# Reading a minibinder's interface with AsnC

The target is regulatory protein AsnC from Bacteroidota: MIFIVNKLITFGLLLKIYKNYFKMSVLDDELDFQILTLLQKDGRMSFTEISKEINVAVSTIRHRYINLVEDGTLKIIGRIDPNKIGFNAYASILISVKPKTFMNSIFEQLAKLPEISFLASVSGDFDIEANVMCRGMEHLNELIGDKIHVLEGVFDTKTNMYMKIYKFAQPDLELAKLSSKQNE

The starting design is a 63-residue minibinder: SRELRKELRESFTKALNEFDEIKDLVDNIEESGVTEAELERMLEVLERDFAAFLEIYEEYENQ

Here is the predicted structure of the unmutated complex.
Amino acid sequence: MIFIVNKLITFGLLLKIYKNYFKMSVLDDELDFQILTLLQKDGRMSFTEISKEINVAVSTIRHRYINLVEDGTLKIIGRIDPNKIGFNAYASILISVKPKTFMNSIFEQLAKLPEISFLASVSGDFDIEANVMCRGMEHLNELIGDKIHVLEGVFDTKTNMYMKIYKFAQPDLELAKLSSKQNE
Amino acid sequence: SRELRKELRESFTKALNEFDEIKDLVDNIEESGVTEAELERMLEVLERDFAAFLEIYEEYENQ
């Protein structure tokens, strides 16, 4: 038994290393795909419920779940509608940077702002997009004027207010699977 | 090549599924009723199939 367990540990580590090294898609594994699909629809679904749904042992489901969480593929969170909790100014702020050497410093400072829920470099006429959730227009104006425009290298900003949100969705796993098959 | 990448994925998935089966049996050893001899035979299959994966992987790396 000790010899078997030691071999299992060795193979577990090797399989994890090679999976990460050649970037095998998790969607190529049917079991992982099924687990992700169920948990995407209901993140509270228990391992016992998943086991019954796909007819796989509970311990196998638990092992796969742990691996998916540890490698960053899956994160179970509660998603809150910002309008329902008092965030009445939800906006996209586009930021242009001059000179571009300030990009990293600006990203570091913006990443610390609690109002920012999404932060990315973008192509086109602007360099940075920040999605922000503010309590109202006064808060939004203070954020732009007092915390964004004051950053060295920020040249211009453009604010697009979100008037109404019609869709707020997670990645479509079926669409991602189709793309993986086309790459074969 | 696309064909080699497909072979790589298939061989890896085969080994991973074999590992998961053995892991499940070991984690539930009292309920499964599996013997050490049976587990050893399953490990031999896993060793063989993992070696086959490594051969494909080495070929893929040398492209």
């Amino acid at each position: 038994m000790i010899f078997i367990v030691n071999k299992l540990i060795t193979f577990g580590l090797l399989l994890k290393i090679y999976k990460n090294y050649f970037k095998m898609s998790v969607l190529d594994d049917e079991l992982d795909f099924q687990i992700l699909t169920l948990l995407q629809k209901d993140g509270r679904m228990s391992f016992t419920e998943i086991s019954k749904e796909i007819n796989v042992a509970v311990s196998t489901i638990r092992h796969r779940y742990i691996n998916l969480v540890e490698d960053g593929t899956l994160k179970i969170i509660g998603r809150i509608d910002p309008n329902k909790i008092g965030f009445n100014a939800y906006a996209s702020i586009l930021i242009s940077v001059k000179p571009k050497t300030f990009m990293n410093s600006i990203f570091e400072q913006l990443a610390k702002l609690p109002e920012i829920s999404f932060l990315a470099s973008v192509s086109g006429d602007f360099d940075i997009e920040a999605n922000v959730m503010c309590r109202g227009m006064e808060h939004l104006n203070e954020l732009i004027g007092d915390k964004i425009h004051v950053l060295e290298g920020v040249f211009d900003t453009k604010t697009n207010m979100y008037m109404k949100i019609y869709k707020f969705a997670q990645p479509d796993l079926e669409l991602a699977k189709l793309s993986s098959k086309q790459n074969e | 090549s696309r064909e080699l990448r497909k072979e790589l994925r298939e061989s890896f998935t085969k080994a991973l599924n074999e590992f998961d089966e053995i892991k499940d049996l070991v984690d539930n050893i009292e309920e499964s009723g599996v013997t050490e001899a049976e587990l050893e035979r399953m490990l031999e299959v896993l060793e063989r199939d993992f070696a086959a994966f490594l051969e494909i992987y080495e070929e893929y790396e040398n492209q």

The binder's two helices lie along a largely hydrophobic helical stretch of the target, which includes I4, L8, F11, L15, Y18 and F22. Binder helix 1 also reaches the loop around target M24 and a polar region containing D28, H63 and R64. Every structure and binding effect here is computed, and however believable, none has been measured.

Each trial makes substitutions in the running best, which is initially the starting design.

## Along helix 1

What does N17D+F19Y do to the starting design? The pair is favored by the calculation and becomes the running best. Binder N17 donates or accepts a hydrogen bond at target R64, whereas the negatively charged D17 forms a salt bridge there, and binder D20 gives up its own bridge to that arginine. Y19 keeps the phenylalanine's place against target L8, F11, G12 and L15. Charge pairing is a plausible source of the gain, but the trial cannot separate the two substitutions.

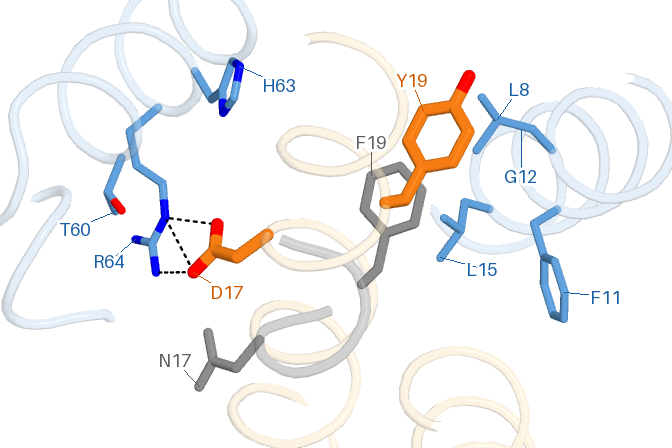
N17D+F19Y near target R64, L8, F11, G12 and L15, with old side chains in gray, new ones in orange and target residues in blue. The close-ups each come from a single predicted structure, whose polar contacts are dashed; the description keeps to bonds found in a majority of the models.

What if the ring grows, with Y19W? The predicted binding is about the same, so Y19 stays. Tryptophan covers the same target residues and adds a hydrogen bond to the backbone of target L8. Elsewhere, binder E21 loses its hydrogen bond to target S59, and binder Y57 leaves target F22. The patch seems to accept different aromatic rings, perhaps because target G12 has no side chain to crowd them.

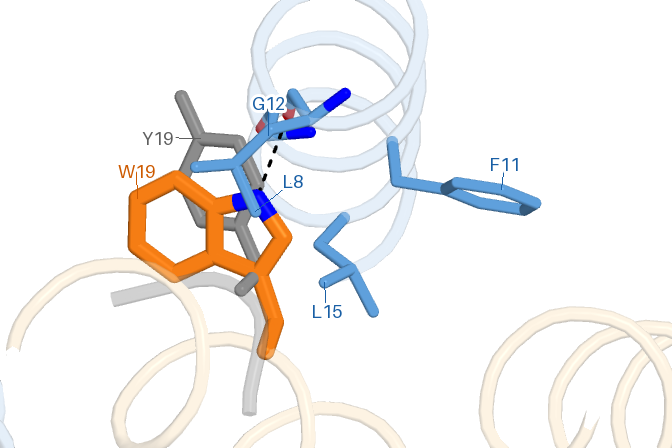
Y19W beside target L8, F11, G12 and L15.

How does K23M fare, further along the helix? It ranks lower and is dropped. Methionine rests against target L8 just as lysine does, so the local contact does not explain the decline. The visible losses are elsewhere, including binder R2's salt bridge to target E184 and binder R9's hydrogen bond to the backbone of target D28.

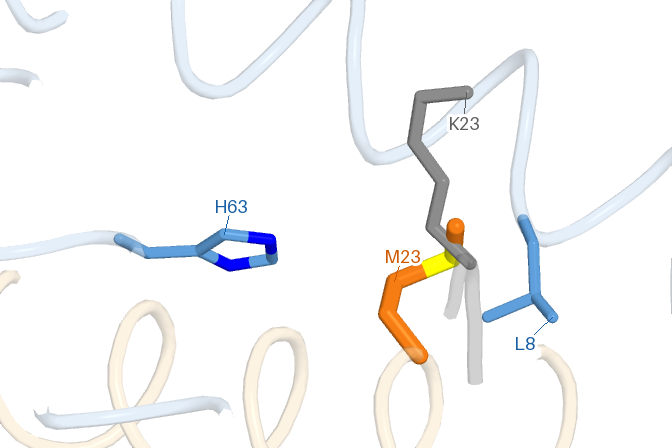
K23M with target L8 and H63.

What follows from F12Q+E47A, one substitution in each helix? The design is less likely to bind, by the model, and is set aside. Binder F12 ordinarily sits among target L15, Y18, K19 and M24, while binder E47 pairs with target K7 and touches F11. The variant cannot be placed reliably, so its contacts are unknown. Removing either the aromatic ring or the charge could be responsible.

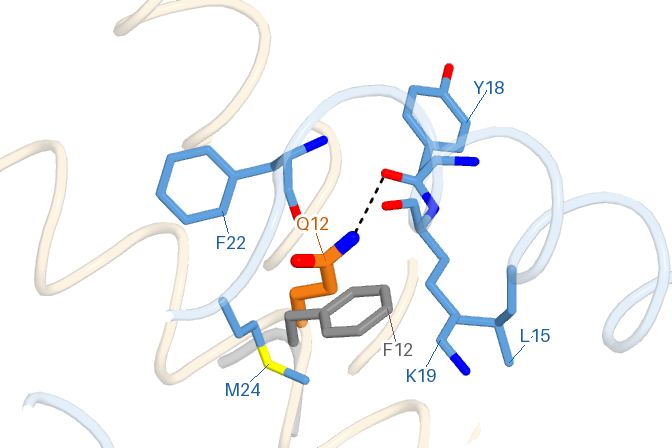
F12Q with target L15, Y18, K19, F22 and M24.

What is the effect of A15V? It is predicted to diminish binding, and alanine stays. Binder A15 only grazes target L15, and with valine the model finds no dependable arrangement of the complex. There may be too little room for a branched side chain, and valine also suits a helix less well than alanine does.

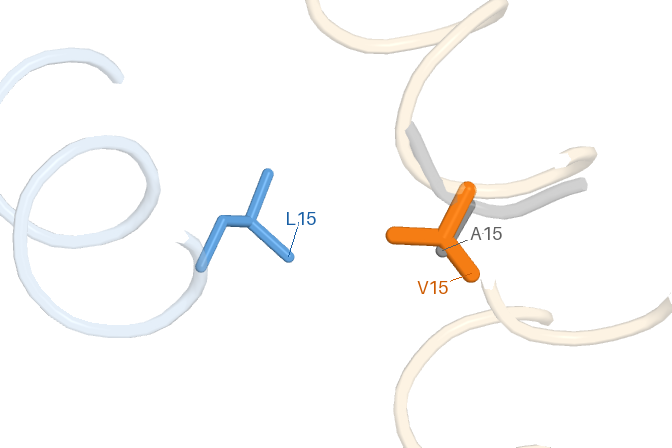
A15V next to target L15.

Where does L16K+D20L land? It ranks higher and becomes the running best. Binder L16 leans on target L15, but K16 instead forms salt bridges with target D29 and D32, despite lying near the positive R64. L20 retains the aspartate's contact with target H63 and extends to N67. Binder R5 also engages target D28 and the backbone of F22, and binder F12 shifts from target Y18 to F22. Lysine suits the acidic patch and leucine offers nonpolar surface, though neither can be credited alone.

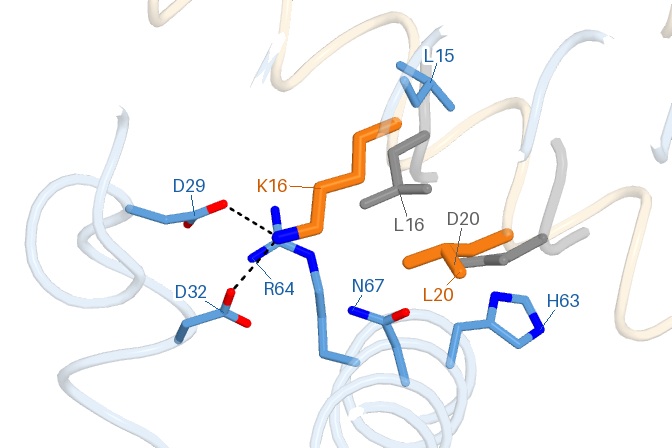
L16K+D20L among target L15, D29, D32, H63, R64 and N67.

What happens with the neighboring substitutions F12Y+T13E? The calculation disfavors them, and neither is kept. Binder Y12 gains a hydrogen bond to the backbone of target L15 but loses the phenylalanine's contact with F22. Binder T13 only skims target M24, D29 and R64, whereas E13 presses a negative charge against D29. Repulsion is a reasonable suspect, but the altered ring may contribute too.

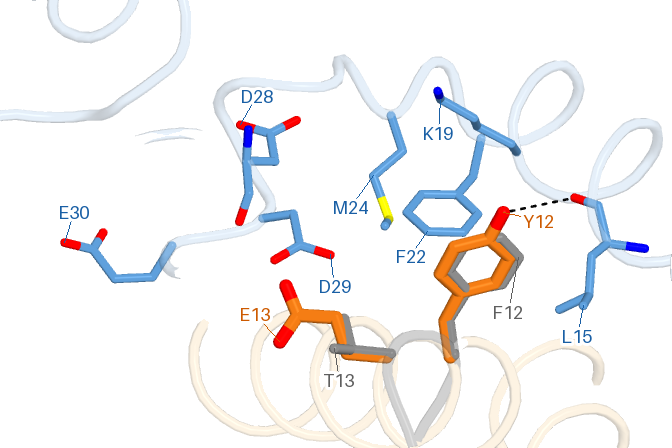
F12Y+T13E with target L15, K19, F22, M24, D28 and D29.

## Helix 2 near the target's N-terminus

How does the design respond to L43Q? It is expected to be a much weaker binder, and the substitution is discarded. Binder L43 nestles against target I4 and K7, whose long side chain is nonpolar for most of its length. With glutamine, no trustworthy placement emerges. The two residues are similar in size, which suggests that a polar amide is the problem here.

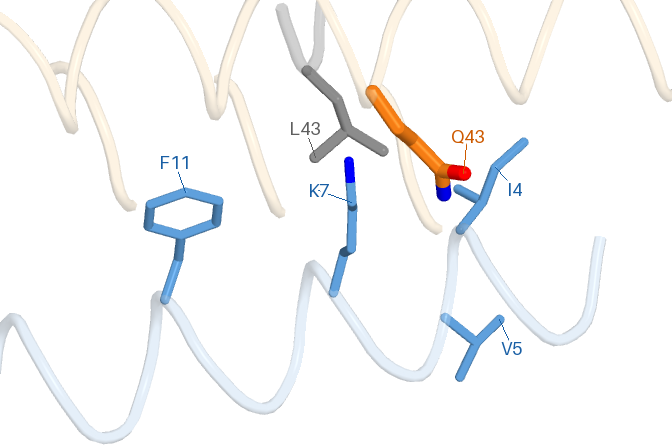
L43Q laid onto the earlier design's pose, with target I4, V5, K7 and F11.

And L43F, at the same position? It ranks about level with the running best, which keeps leucine. Phenylalanine holds the contacts with target I4 and K7 and reaches L8 and F11 as well. Meanwhile, binder E40 leaves target I4, and binder D27 comes near the like-charged target E70. Together, the two trials suggest that position 43 needs hydrophobic character and gains little from extra size.

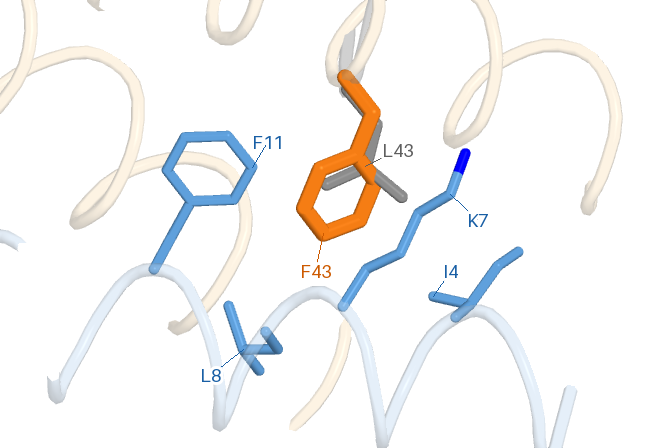
L43F against target I4, K7, L8 and F11.

## The polar region and the edges of the interface

What does D17F bring? It is strongly disfavored by the calculation, so D17 remains. Phenylalanine lies against target R64 but cannot reproduce the aspartate's salt bridge. Binder K16 also loses its bridge to target D29 and approaches the positive K19, while binder R5 lets go of target F22 and D28. The acid at position 17 may help organize this whole charged region.

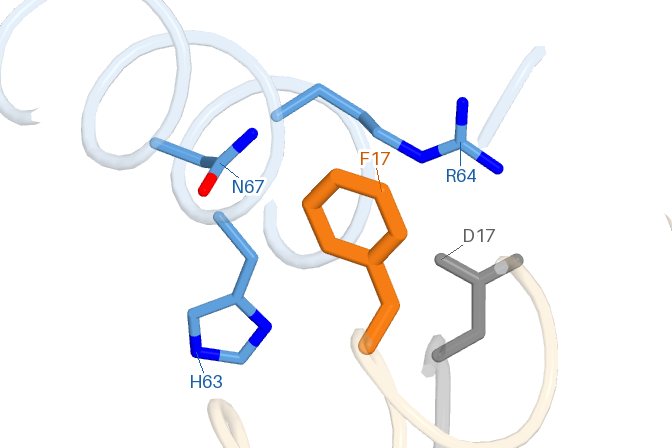
D17F with target H63, R64 and N67.

How does L8Y+E36A compare? This variant ranks lower and is not carried forward. Binder Y8 keeps the leucine's contact with target F22 and adds M24. At the start of helix 2, binder E36 touches target M1 and I4 and hydrogen-bonds to the M1 backbone, but A36 merely brushes I4. Binder R5 loses its bonds to target F22 and D28, although R9 picks up D28. The loosened hold on the target's N-terminus may matter, but the tyrosine cannot be ruled out.

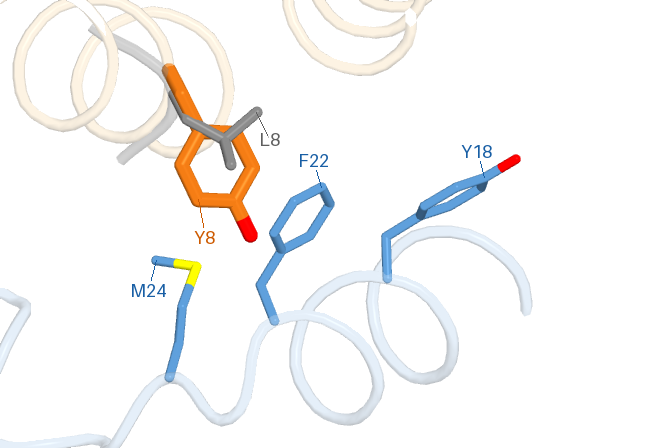
L8Y near target Y18, F22 and M24.

What comes of T13H? The model expects a weaker binder, and threonine stays. Histidine turns a glancing approach to target D29 into a firm contact with a hydrogen bond. However, binder R5 loses its bonds to target F22 and D28, and binder F12 also parts from F22. The new bond apparently does not make up for the disturbance nearby.

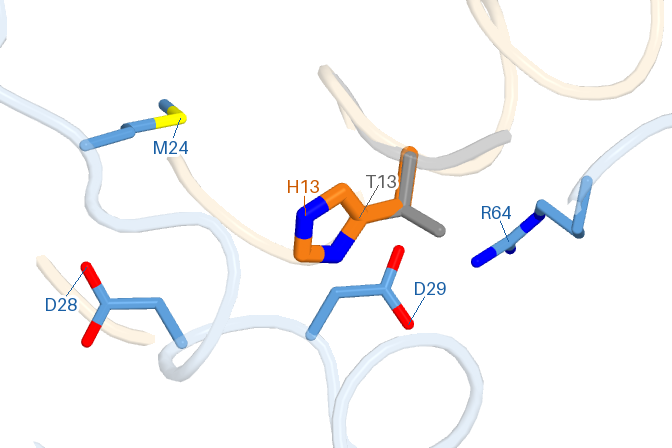
T13H with target M24, D28, D29 and R64.

What about L20Y+I22R? The pair is predicted to diminish binding and is dropped. Binder Y20 keeps the leucine's contacts with target H63 and N67 and adds a hydrogen bond to N67. Binder I22 sits snugly against target L8, which R22 hardly reaches, and binder R5 and F12 again lose their hold around target F22. A charged residue seems a poor partner for a leucine, though the effects of the two substitutions remain entangled.

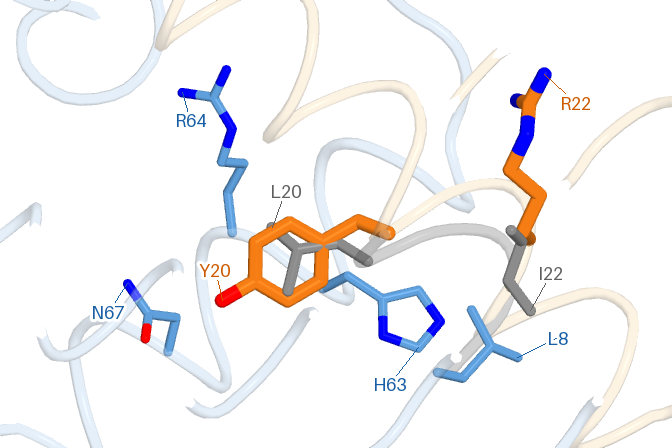
L20Y+I22R with target L8, H63, R64 and N67.

What is the result of D17E+I29S? The design is less likely to bind, by the model, so the running best stands. Binder E17 preserves the salt bridge to target R64. In the binder's connecting loop, I29 touches target M1, whereas S29 has no lasting partner. Binder R5 also loses its bridge to target D28. The missing hydrophobic contact could explain the result, as could a less suitable geometry for the longer acid.

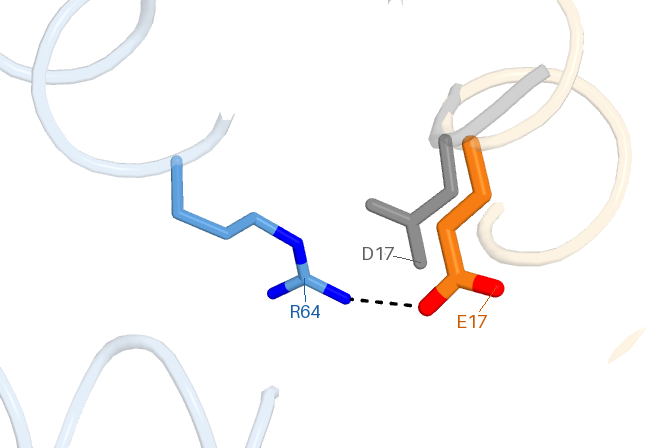
D17E beside target R64.

## Around target L15 and M24

How does F50R, in helix 2, turn out? It ranks lower, and phenylalanine is retained. Binder F50 spans target F11, L14, L15 and Y18, but arginine keeps only F11 and L14. Binder Y57 also loses target Y18. A flexible, charged side chain is probably a poor replacement for a flat ring on this nonpolar surface.

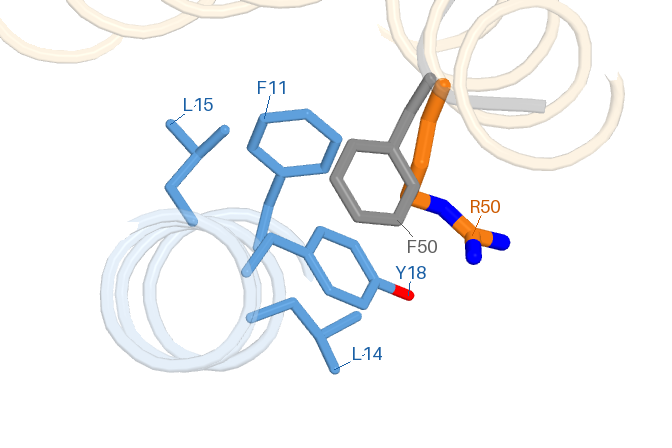
F50R against target F11, L14, L15 and Y18.

What does A15S do? It is favored by the calculation and joins the running best. Serine, like alanine, makes only faint contact with target L15. The visible gain is a hydrogen bond from binder R5 to the backbone of target K23, some way off, so the local contacts do not explain the improvement. Taken with A15V, the result suggests that position 15 prefers a small side chain.

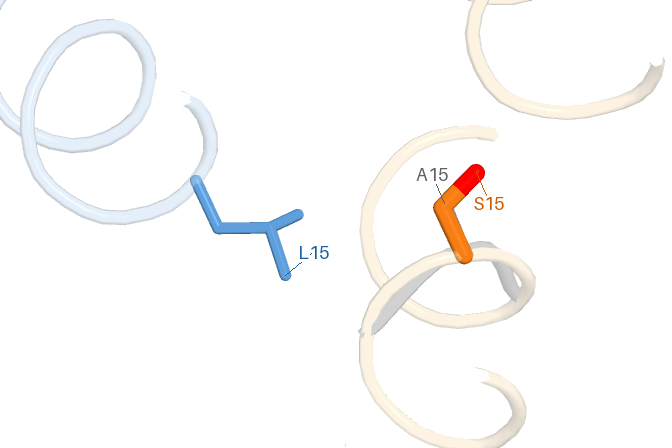
A15S next to target L15.

Where does T13I rank? It ranks higher and is carried forward. Isoleucine settles against target M24 and D29, which threonine scarcely reaches, and binder K23 regains contact with target L8. Glutamate and histidine also reach D29 in earlier trials, without a predicted benefit. The useful difference may therefore be nonpolar contact with M24.

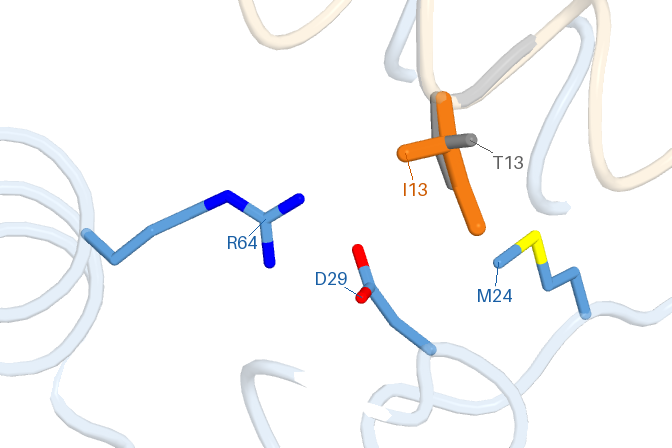
T13I with target M24, D29 and R64.

What does L46W change? The model expects binding to stay much the same, and leucine is kept. Binder L46 touches target F11, and tryptophan extends that contact to L14 and L15. However, binder F50 loses F11, so the larger ring may mostly take over surface that is already covered.

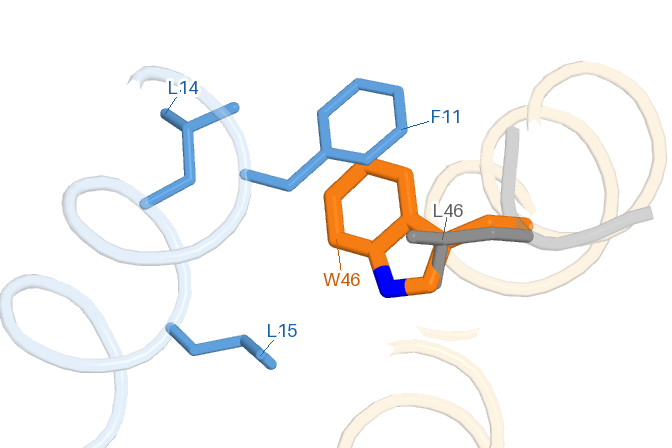
L46W beside target F11, L14 and L15.

## The whole interface

The overall best carries T13I+A15S+L16K+N17D+F19Y+D20L and ranks far higher than the starting design, with a confidently predicted interface.

Its sequence is: SRELRKELRESFIKSKDEYLEIKDLVDNIEESGVTEAELERMLEVLERDFAAFLEIYEEYENQ

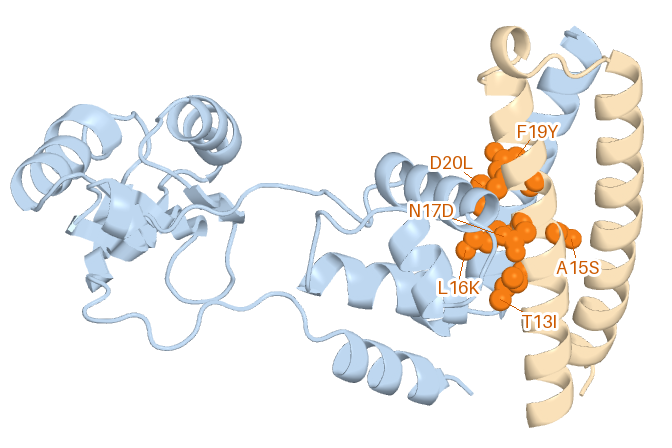
The final complex, with the target in pale blue, the binder in pale orange and the side chains that differ from the start as orange spheres.

The predictions favor a binder that covers the target's hydrophobic helix from I4 to F22. Binder position 43 needs a hydrophobic side chain, either leucine or phenylalanine, and position 50 prefers phenylalanine to arginine. Tyrosine and tryptophan serve about equally at 19. Binder F12, I22, I29, E36 and E47 also hold the interface and are sensible to retain, although each is replaced only alongside another substitution.

Around the polar region, the predictions favor matched charges, with binder D17 facing target R64 and binder K16 facing target D29 and D32. Nonpolar side chains flank them, with isoleucine at 13 against target M24 and leucine at 20 against target H63 and N67. The support for K16 and L20 is joint. Position 15 does best with a small serine, and 23 prefers lysine to methionine.

The calculations argue against polar or charged groups at 43 and 50, valine at 15, phenylalanine in place of the acid at 17, and probably an acid facing target D29. Larger rings at 19, 43 and 46 bring no predicted gain, and an added hydrogen bond does not appear to pay when other contacts are lost with it.